# An antibody Fv against Cas2

The target was the CRISPR-associated endoribonuclease Cas2 from Desulfurococcaceae.

Target sequence: MIILIAYDIADNNTRLKLASYLQSKGLVRIQKSVFTGTILPATLKDVDRTLPGFVRNSDDVIHLIPLLEYSLKNMKHYGNPLSQIKLERETLRVV

Starting heavy (HC) and light (LC) chains, each numbered sequentially: VH: EVKLEESGGGLVQPGGSMKLSCAASGFTFSDDSFNWVRQSPEKGLEWVAEINNKYYGSAIYYAESVKERFTILRDDSKSSVYLQMNSLRAEDTGIYYCSREPDPTPENQYSAMDVWGAGTTVTVSS VL: DIQMTQSPTSLSASVGETVTITCRTSENIFFRLTWYQQKQGKSPQVLVYNAYKLADGVPSRFSGSGSGTQYSLKINSLQPEDFGTYYCQHLGEYSLTFGGGTKLEIK

Co-folded model of the target and the binder:
Amino acid sequence: MIILIAYDIADNNTRLKLASYLQSKGLVRIQKSVFTGTILPATLKDVDRTLPGFVRNSDDVIHLIPLLEYSLKNMKHYGNPLSQIKLERETLRVV
Amino acid sequence: EVKLEESGGGLVQPGGSMKLSCAASGFTFSDDSFNWVRQSPEKGLEWVAEINNKYYGSAIYYAESVKERFTILRDDSKSSVYLQMNSLRAEDTGIYYCSREPDPTPENQYSAMDVWGAGTTVTVSS
Amino acid sequence: DIQMTQSPTSLSASVGETVTITCRTSENIFFRLTWYQQKQGKSPQVLVYNAYKLADGVPSRFSGSGSGTQYSLKINSLQPEDFGTYYCQHLGEYSLTFGGGTKLEIK
């Protein structure tokens, strides 16, 4: 399963912990507050159980977007992302 | 009214088989995941099995203690969850609950087993 | 698998007292911890989601806290209806582990 997560989290400590959590689940950071990657169904459920605990302030928001393979294969970037990625045979590769 | 109702419990001999049912009403059954949880005086609450909706790939997971002996099933057309229990042991004795884990929606921004049935008792005894 | 250590196993307290129940985990669970109350002869009911979020209809004298590997449920000013058994639960990827329970009895 492919997902993209984008967030605005006001508290610096909470935001750092969220990034650490998402990396621990094998998601790749492509922008400061944007992660994407291929995950197993159990990992998707773990993410859905975890993210609500990071929404603490009235301005905090997280979007989780399931992606089709087409979307990730045809993703473009302009400028210098934190990581460049390619999807090859359902395996996400950091280039 | 959101409700879960377990049935099918009773007395069974060691090595025997039993099938539990959980009938759901008052919500969109297909949107949710379900669990079986059992309870005994010795162990308290013990998770048994999980069956997920299509959003989570319809994935099924078992506690190690019941793996390869128990099978969890769902039938969305009947709004029902089942637990087929084979090769039963004395330590499987307890009250078996069906529980709902809601779909992550704006109304349910956090996950828990939020609705439980009243339970059905399984006794594995000679 | 994540080990869950709930303490104390039993607790005697008087109406009006404040009590704290603790749940420790073998690794960081990132707030994936739920507190349940079970009254005698009833099924469990949710008190707290995601370690600190109070469920609808639960009195504000209940509060959850903690992070990482240690979480607590606090009950301020105990009422007669608060006696029963309390469980913590970790919601993990491949297993949904409960703590051993805490029986809260009237002194």

Every structure and binding change you will see was computed, not measured.

## Variant 1

Once HC Tyr56 went to Arg, HC Ser111 to Ile and LC Glu93 to Asp, the predicted interaction weakened sharply against our baseline, the starting design. No reliable pose emerged, so we can only consider what was removed. Tyr56 had rested against target Leu44, Lys45 and Asp48, Ser111 against target Arg49, and Glu93 had formed a salt bridge with target Lys25.

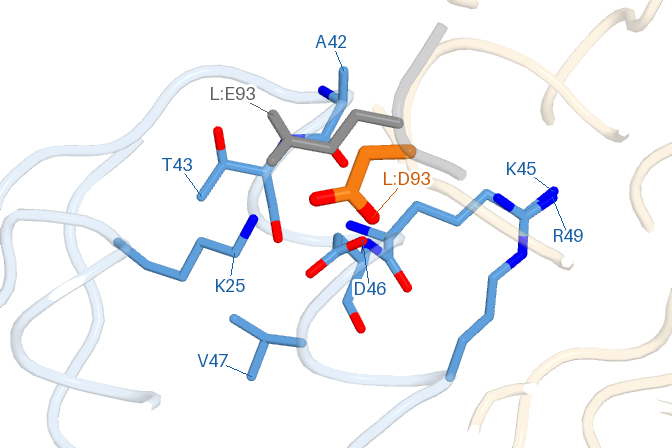
LC Glu93 to Asp on the earlier pose near target Lys25, Thr43 and Asp46, with the old side chain gray, the new one orange and the target blue. Here and below, any dashes link polar atoms that lie close in one sampled model; the text follows the consensus of the predictions, so the two can differ.

## Variant 2

At first glance, HC Tyr56 to Arg, HC Glu101 to Trp and HC Tyr110 to Ile seemed to hurt predicted binding badly. Again the model could not place the antibody with confidence. Tyr110 had made no steady contact, but Glu101 had paired with target Lys45 and Arg49, and a neutral tryptophan cannot supply that charge.

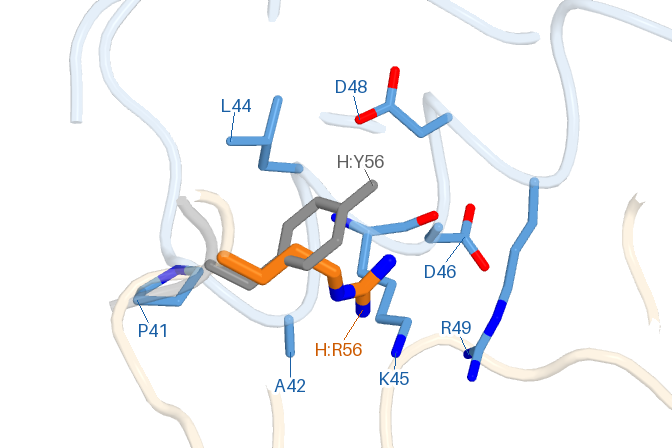
HC Tyr56 to Arg on the earlier pose, near target Leu44, Lys45 and Asp48.

## Variant 3

With HC Tyr55 to Met, LC Phe30 to Lys and LC Leu91 to Lys, the modelled interface was far worse, and its pose uncertain. Tyr55 had touched target Leu44, Phe30 target Tyr21 and Phe54, and Leu91 target Arg49. The lysines plausibly brought positive charge to an aromatic patch and an already positive arginine.

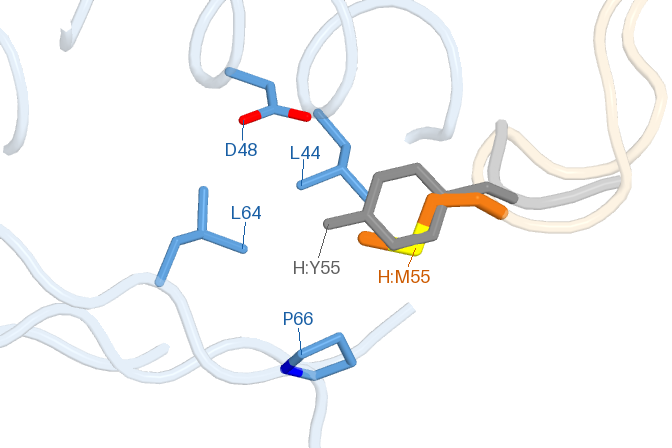
HC Tyr55 to Met, near target Leu44, Leu64 and Pro66.

## Variant 4

Under HC Ser33 to Trp, HC Gln109 to Met and LC Tyr94 to Trp, predicted affinity fell steeply, leaving no trustworthy pose. Ser33 had hydrogen-bonded to target Lys45, Gln109 had grazed target Pro52, and Tyr94 had leaned on target Ala42. Crowding by the tryptophans is one possible explanation. We still had our original baseline.

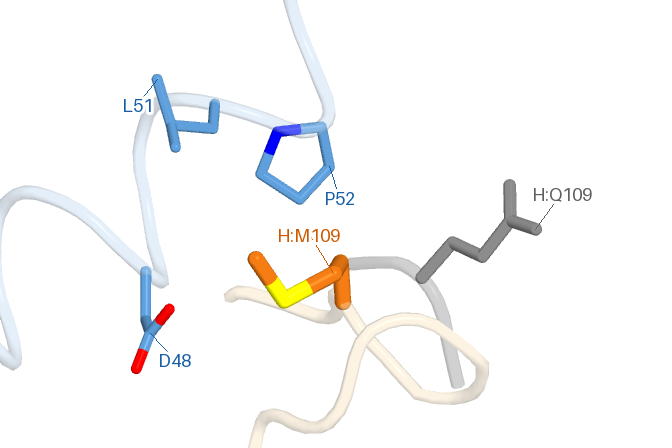
HC Gln109 to Met on the earlier pose, near target Asp48 and Pro52.

## Variant 5

Once LC Asn50 went to His, LC Lys53 to Ala and LC Gly92 to Ala, the computed interaction weakened. Positions 50 and 92 kept their hydrogen bonds to target Arg49. However, Ala53 lost lysine's bond to the target Pro52 backbone, and LC Tyr52 lost its bond to the target Gly53 backbone, which may account for the decline.

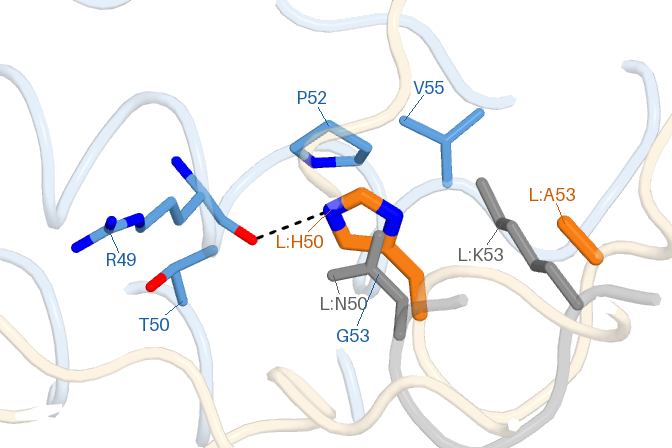
LC Asn50 to His and LC Lys53 to Ala, near target Arg49, Pro52 and Gly53.

## Variant 6

HC Asp103 to Glu, HC Gln109 to Asn and LC Arg32 to Ser seemed to help predicted binding, and became the baseline. The HC contacts hardly changed. Now notice what Arg32 had offered: a salt bridge to target Asp46 and a hydrogen bond to target Thr50. Serine gave up both, but also removed a positive charge near target Lys25. Perhaps that relief outweighed the losses.

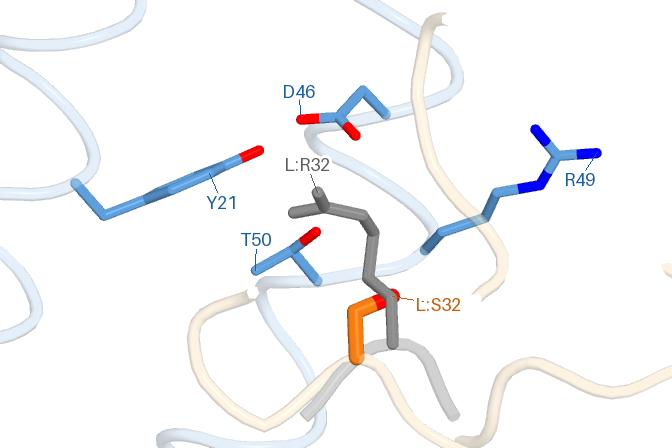
LC Arg32 to Ser, near target Asp46, Arg49 and Thr50.

## Variant 7

With LC Phe30 to Tyr, LC Phe31 to Ser and LC Leu96 to Pro, the modelled interface was much poorer than the new baseline's. Tyr30 kept its aromatic partners, but Ser31 traded packing against target Gly53, Phe54 and Arg56 for a hydrogen bond to Arg56. Proline may also have distorted LC CDR3, since LC Glu93 lost target Ala42 and Thr43.

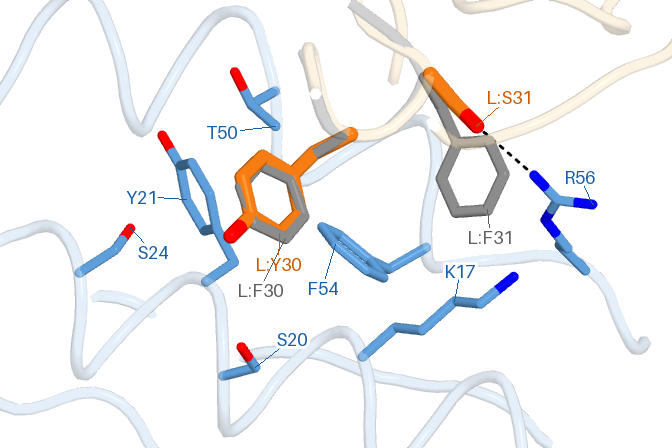
LC Phe30 to Tyr and LC Phe31 to Ser, near target Tyr21, Phe54 and Arg56.

## Variant 8

Under HC Pro104 to Lys, HC Asn109 to Gln and LC Leu96 to Ile, predicted affinity rose, and we carried these forward. Proline had touched only target Asp48, while the longer lysine also reached target Pro52. That reach may have helped, as might its charge near the aspartate. The restored Gln109 and the new Ile96 merely brushed the target.

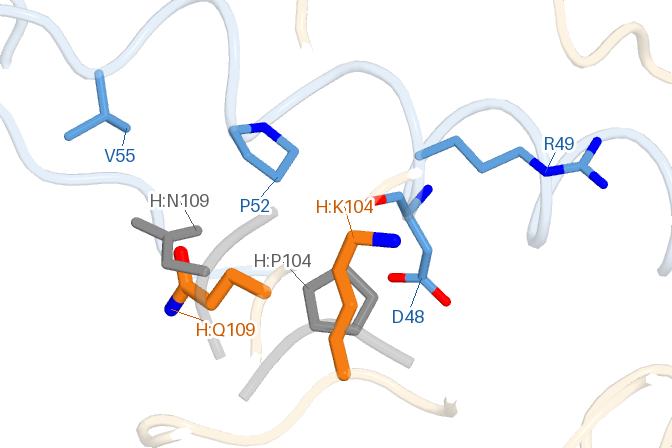
HC Pro104 to Lys and HC Asn109 to Gln, near target Asp48 and Pro52.

## Variant 9

Once HC Tyr55 went to Asn, LC Phe30 to Leu and LC Phe31 to Tyr, the predicted interaction weakened. Asn55 only skimmed target Leu44, Leu30 lost target Ser20, and Tyr31 kept just target Gly53. A new salt bridge between HC Lys104 and target Asp48 apparently could not make up for the thinner packing.

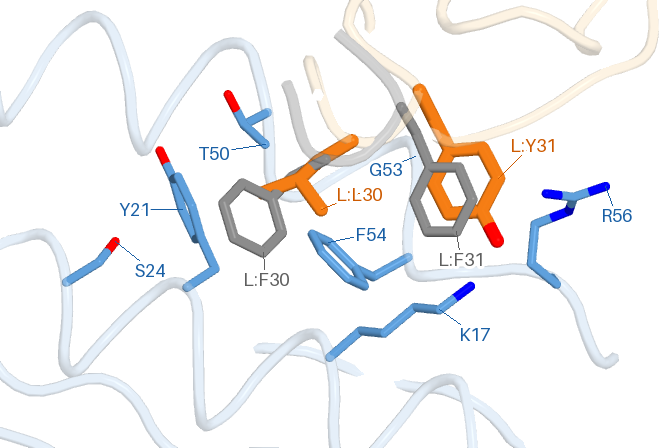
LC Phe30 to Leu and LC Phe31 to Tyr, near target Tyr21, Gly53 and Phe54.

## Variant 10

HC Ser111 to Arg, LC Phe30 to Ser and LC Gly92 to Asn seemed to hurt predicted binding severely, with no dependable pose. Ser111 and Gly92 had both hydrogen-bonded to target Arg49. A serine at position 30 was probably too small to cover target Ser20, Tyr21 and Phe54 as the ring had.

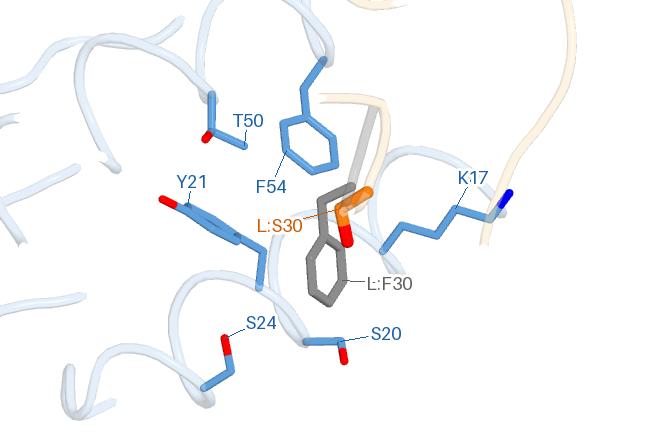
LC Phe30 to Ser on the earlier pose, near target Ser20, Tyr21 and Phe54.

## Variant 11

With HC Ser33 to Ala, HC Asn52 to Asp and HC Ser111 to Arg, the modelled interface was about equal to the baseline's, and the baseline stayed. Asp52 formed a salt bridge with target Lys45, and Arg111 another with target Asp48. Against that, Ala33 lost the hydrogen bond to Lys45, and HC Lys104 lost its packing. These changes may have cancelled out, and Arg111 alone seems unlikely to explain the previous result.

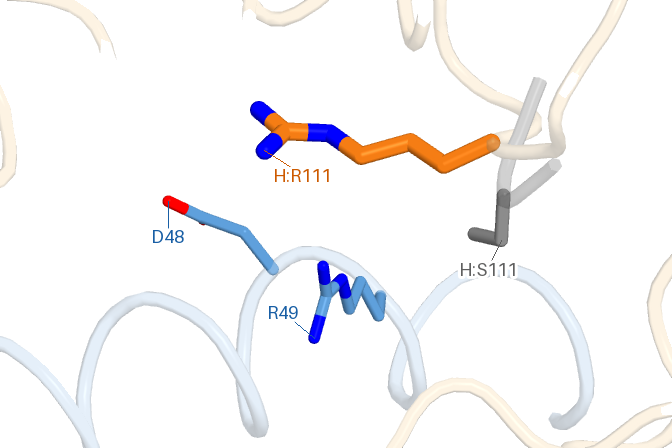
HC Ser111 to Arg, near target Asp48 and Arg49.

## Variant 12

Under HC Tyr56 to His, LC Phe31 to Tyr and LC Asn50 to Leu, predicted affinity held roughly steady, so the baseline remained. His56 kept only target Lys45, and Leu50 gave up the hydrogen bond to the target Arg49 backbone. Tyr31 bonded to target Lys17 and this time retained target Phe54 and Arg56. The contacts do not fully explain why the losses cost so little.

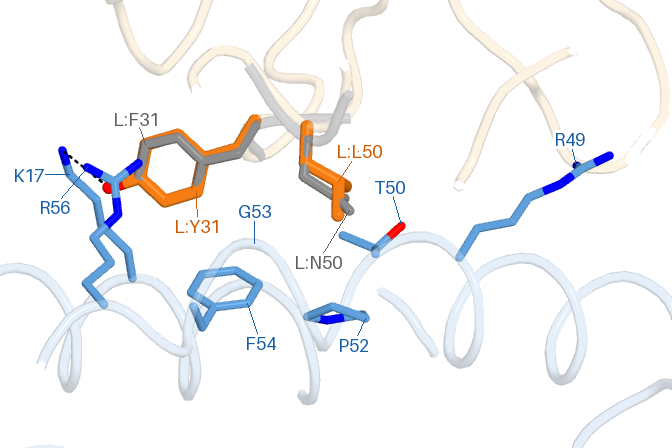
LC Phe31 to Tyr and LC Asn50 to Leu, near target Lys17, Arg49 and Phe54.

## Variant 13

Once HC Glu103 went to Phe, LC Phe30 to Trp and LC Ser32 to Asn, the predicted interaction strengthened, giving us a new baseline. Position 103 still made no steady contact, and Asn32 touched the target only lightly. Trp30, though, spanned target Ser20, Tyr21 and Phe54 and took over target Lys17 from LC Phe31. Its broader ring is a plausible contributor.

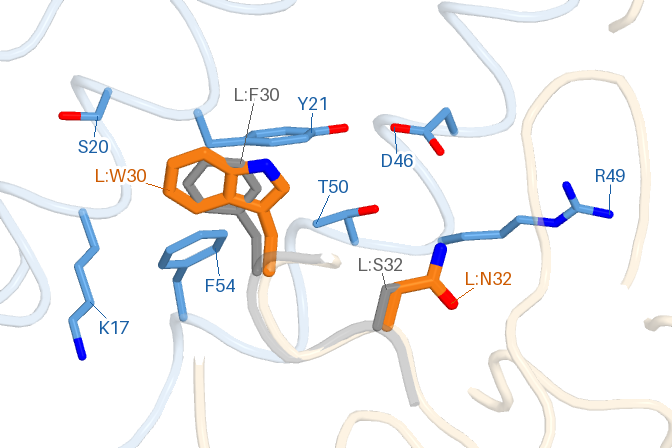
LC Phe30 to Trp and LC Ser32 to Asn, near target Lys17, Tyr21, Thr50 and Phe54.

## Variant 14

LC Trp30 to Tyr, LC Gly92 to Ser and LC Tyr94 to Lys seemed to hurt predicted binding. Each replacement gave something up: Tyr30 lost target Lys17 and Ser20, Ser92 lost the backbone hydrogen bond to target Arg49, and Lys94 left target Ala42.

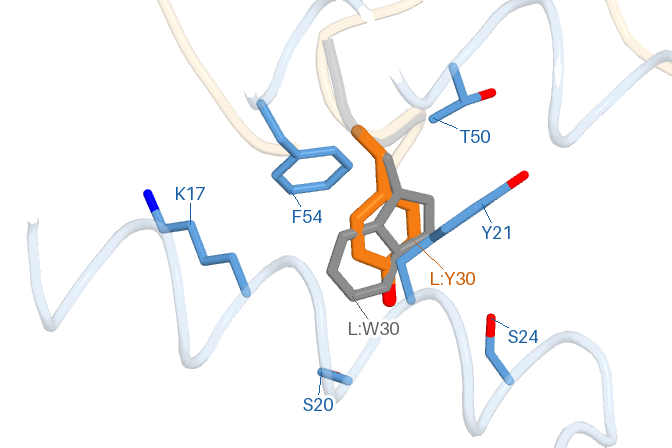
LC Trp30 to Tyr, near target Lys17, Ser20, Tyr21 and Phe54.

## Variant 15

With HC Ser33 to Thr, LC Trp30 to Phe and LC Gly92 to Ser, the modelled interface was worse than the baseline's. Here Thr33 kept the hydrogen bond to target Lys45, and Ser92 kept the one to target Arg49. Phe30 lost target Lys17 and Ser20, which points toward ring size, although both this variant and the previous one also carried Ser92.

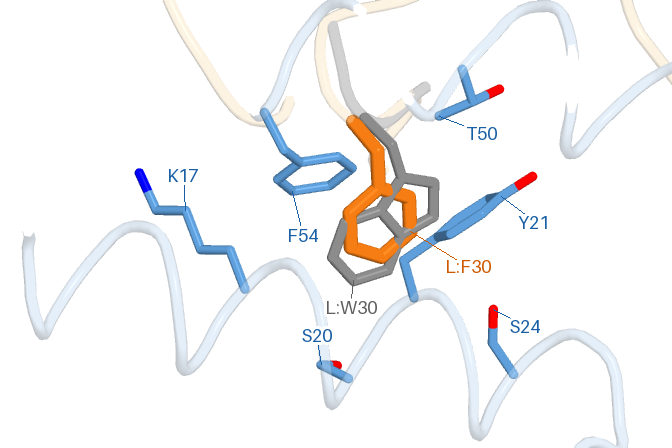
LC Trp30 to Phe, near target Lys17, Ser20, Tyr21 and Phe54.

## Variant 16

Under HC Tyr56 to Lys, HC Ser111 to Leu and LC Asn32 to Ala, predicted affinity dropped sharply. Ala32 just grazed target Thr50, and Leu111 lacked serine's hydrogen bond to the target Arg49 backbone. Lys56 scarcely reached target Asp48, and neighbouring HC Tyr55 lost target Leu44. Much of the HC's grip appears to have slipped.

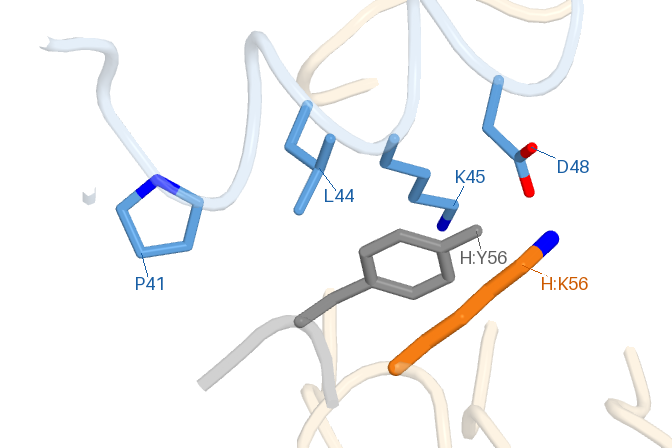
HC Tyr56 to Lys, near target Leu44, Lys45 and Asp48.

## What this target wants

The best design was variant 13, predicted to bind far better than the start, with a confidently modelled interface. It carried HC Phe103 and Lys104, and LC Trp30, Asn32 and Ile96.

Its sequence: VH: EVKLEESGGGLVQPGGSMKLSCAASGFTFSDDSFNWVRQSPEKGLEWVAEINNKYYGSAIYYAESVKERFTILRDDSKSSVYLQMNSLRAEDTGIYYCSREPFKTPENQYSAMDVWGAGTTVTVSS VL: DIQMTQSPTSLSASVGETVTITCRTSENIWFNLTWYQQKQGKSPQVLVYNAYKLADGVPSRFSGSGSGTQYSLKINSLQPEDFGTYYCQHLGEYSITFGGGTKLEIK

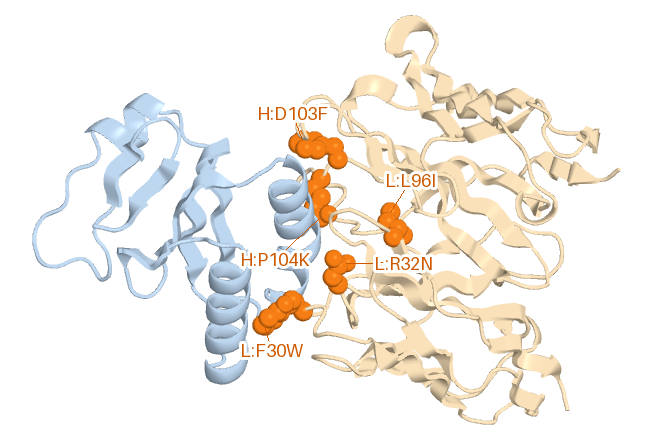
The whole final complex, with the target pale blue, the binder pale orange and side chains that differ from the start as orange spheres.

So what did the predictions favor? At the centre, target Lys45 and Arg49 met acidic HC Glu50 and Glu101, supported by hydrogen bonds from HC Ser33, Asn52 and Ser111 and the LC Gly92 backbone. LC Glu93 answered target Lys25.

Around that charged core, they favored rings: HC Tyr55 and Tyr56 by target Leu44, LC Phe31 and Tyr52 by target Gly53 and Arg56, and a broad tryptophan at LC 30 over target Tyr21 and Phe54. They also leaned toward a long lysine at HC 104 and a smaller, neutral polar residue in place of LC Arg32.

They argued against Arg or Lys at HC 56, non-aromatic residues at LC 30, and anything larger than glycine at LC 92. Because replacements always came in groups, each of these preferences remains an inference.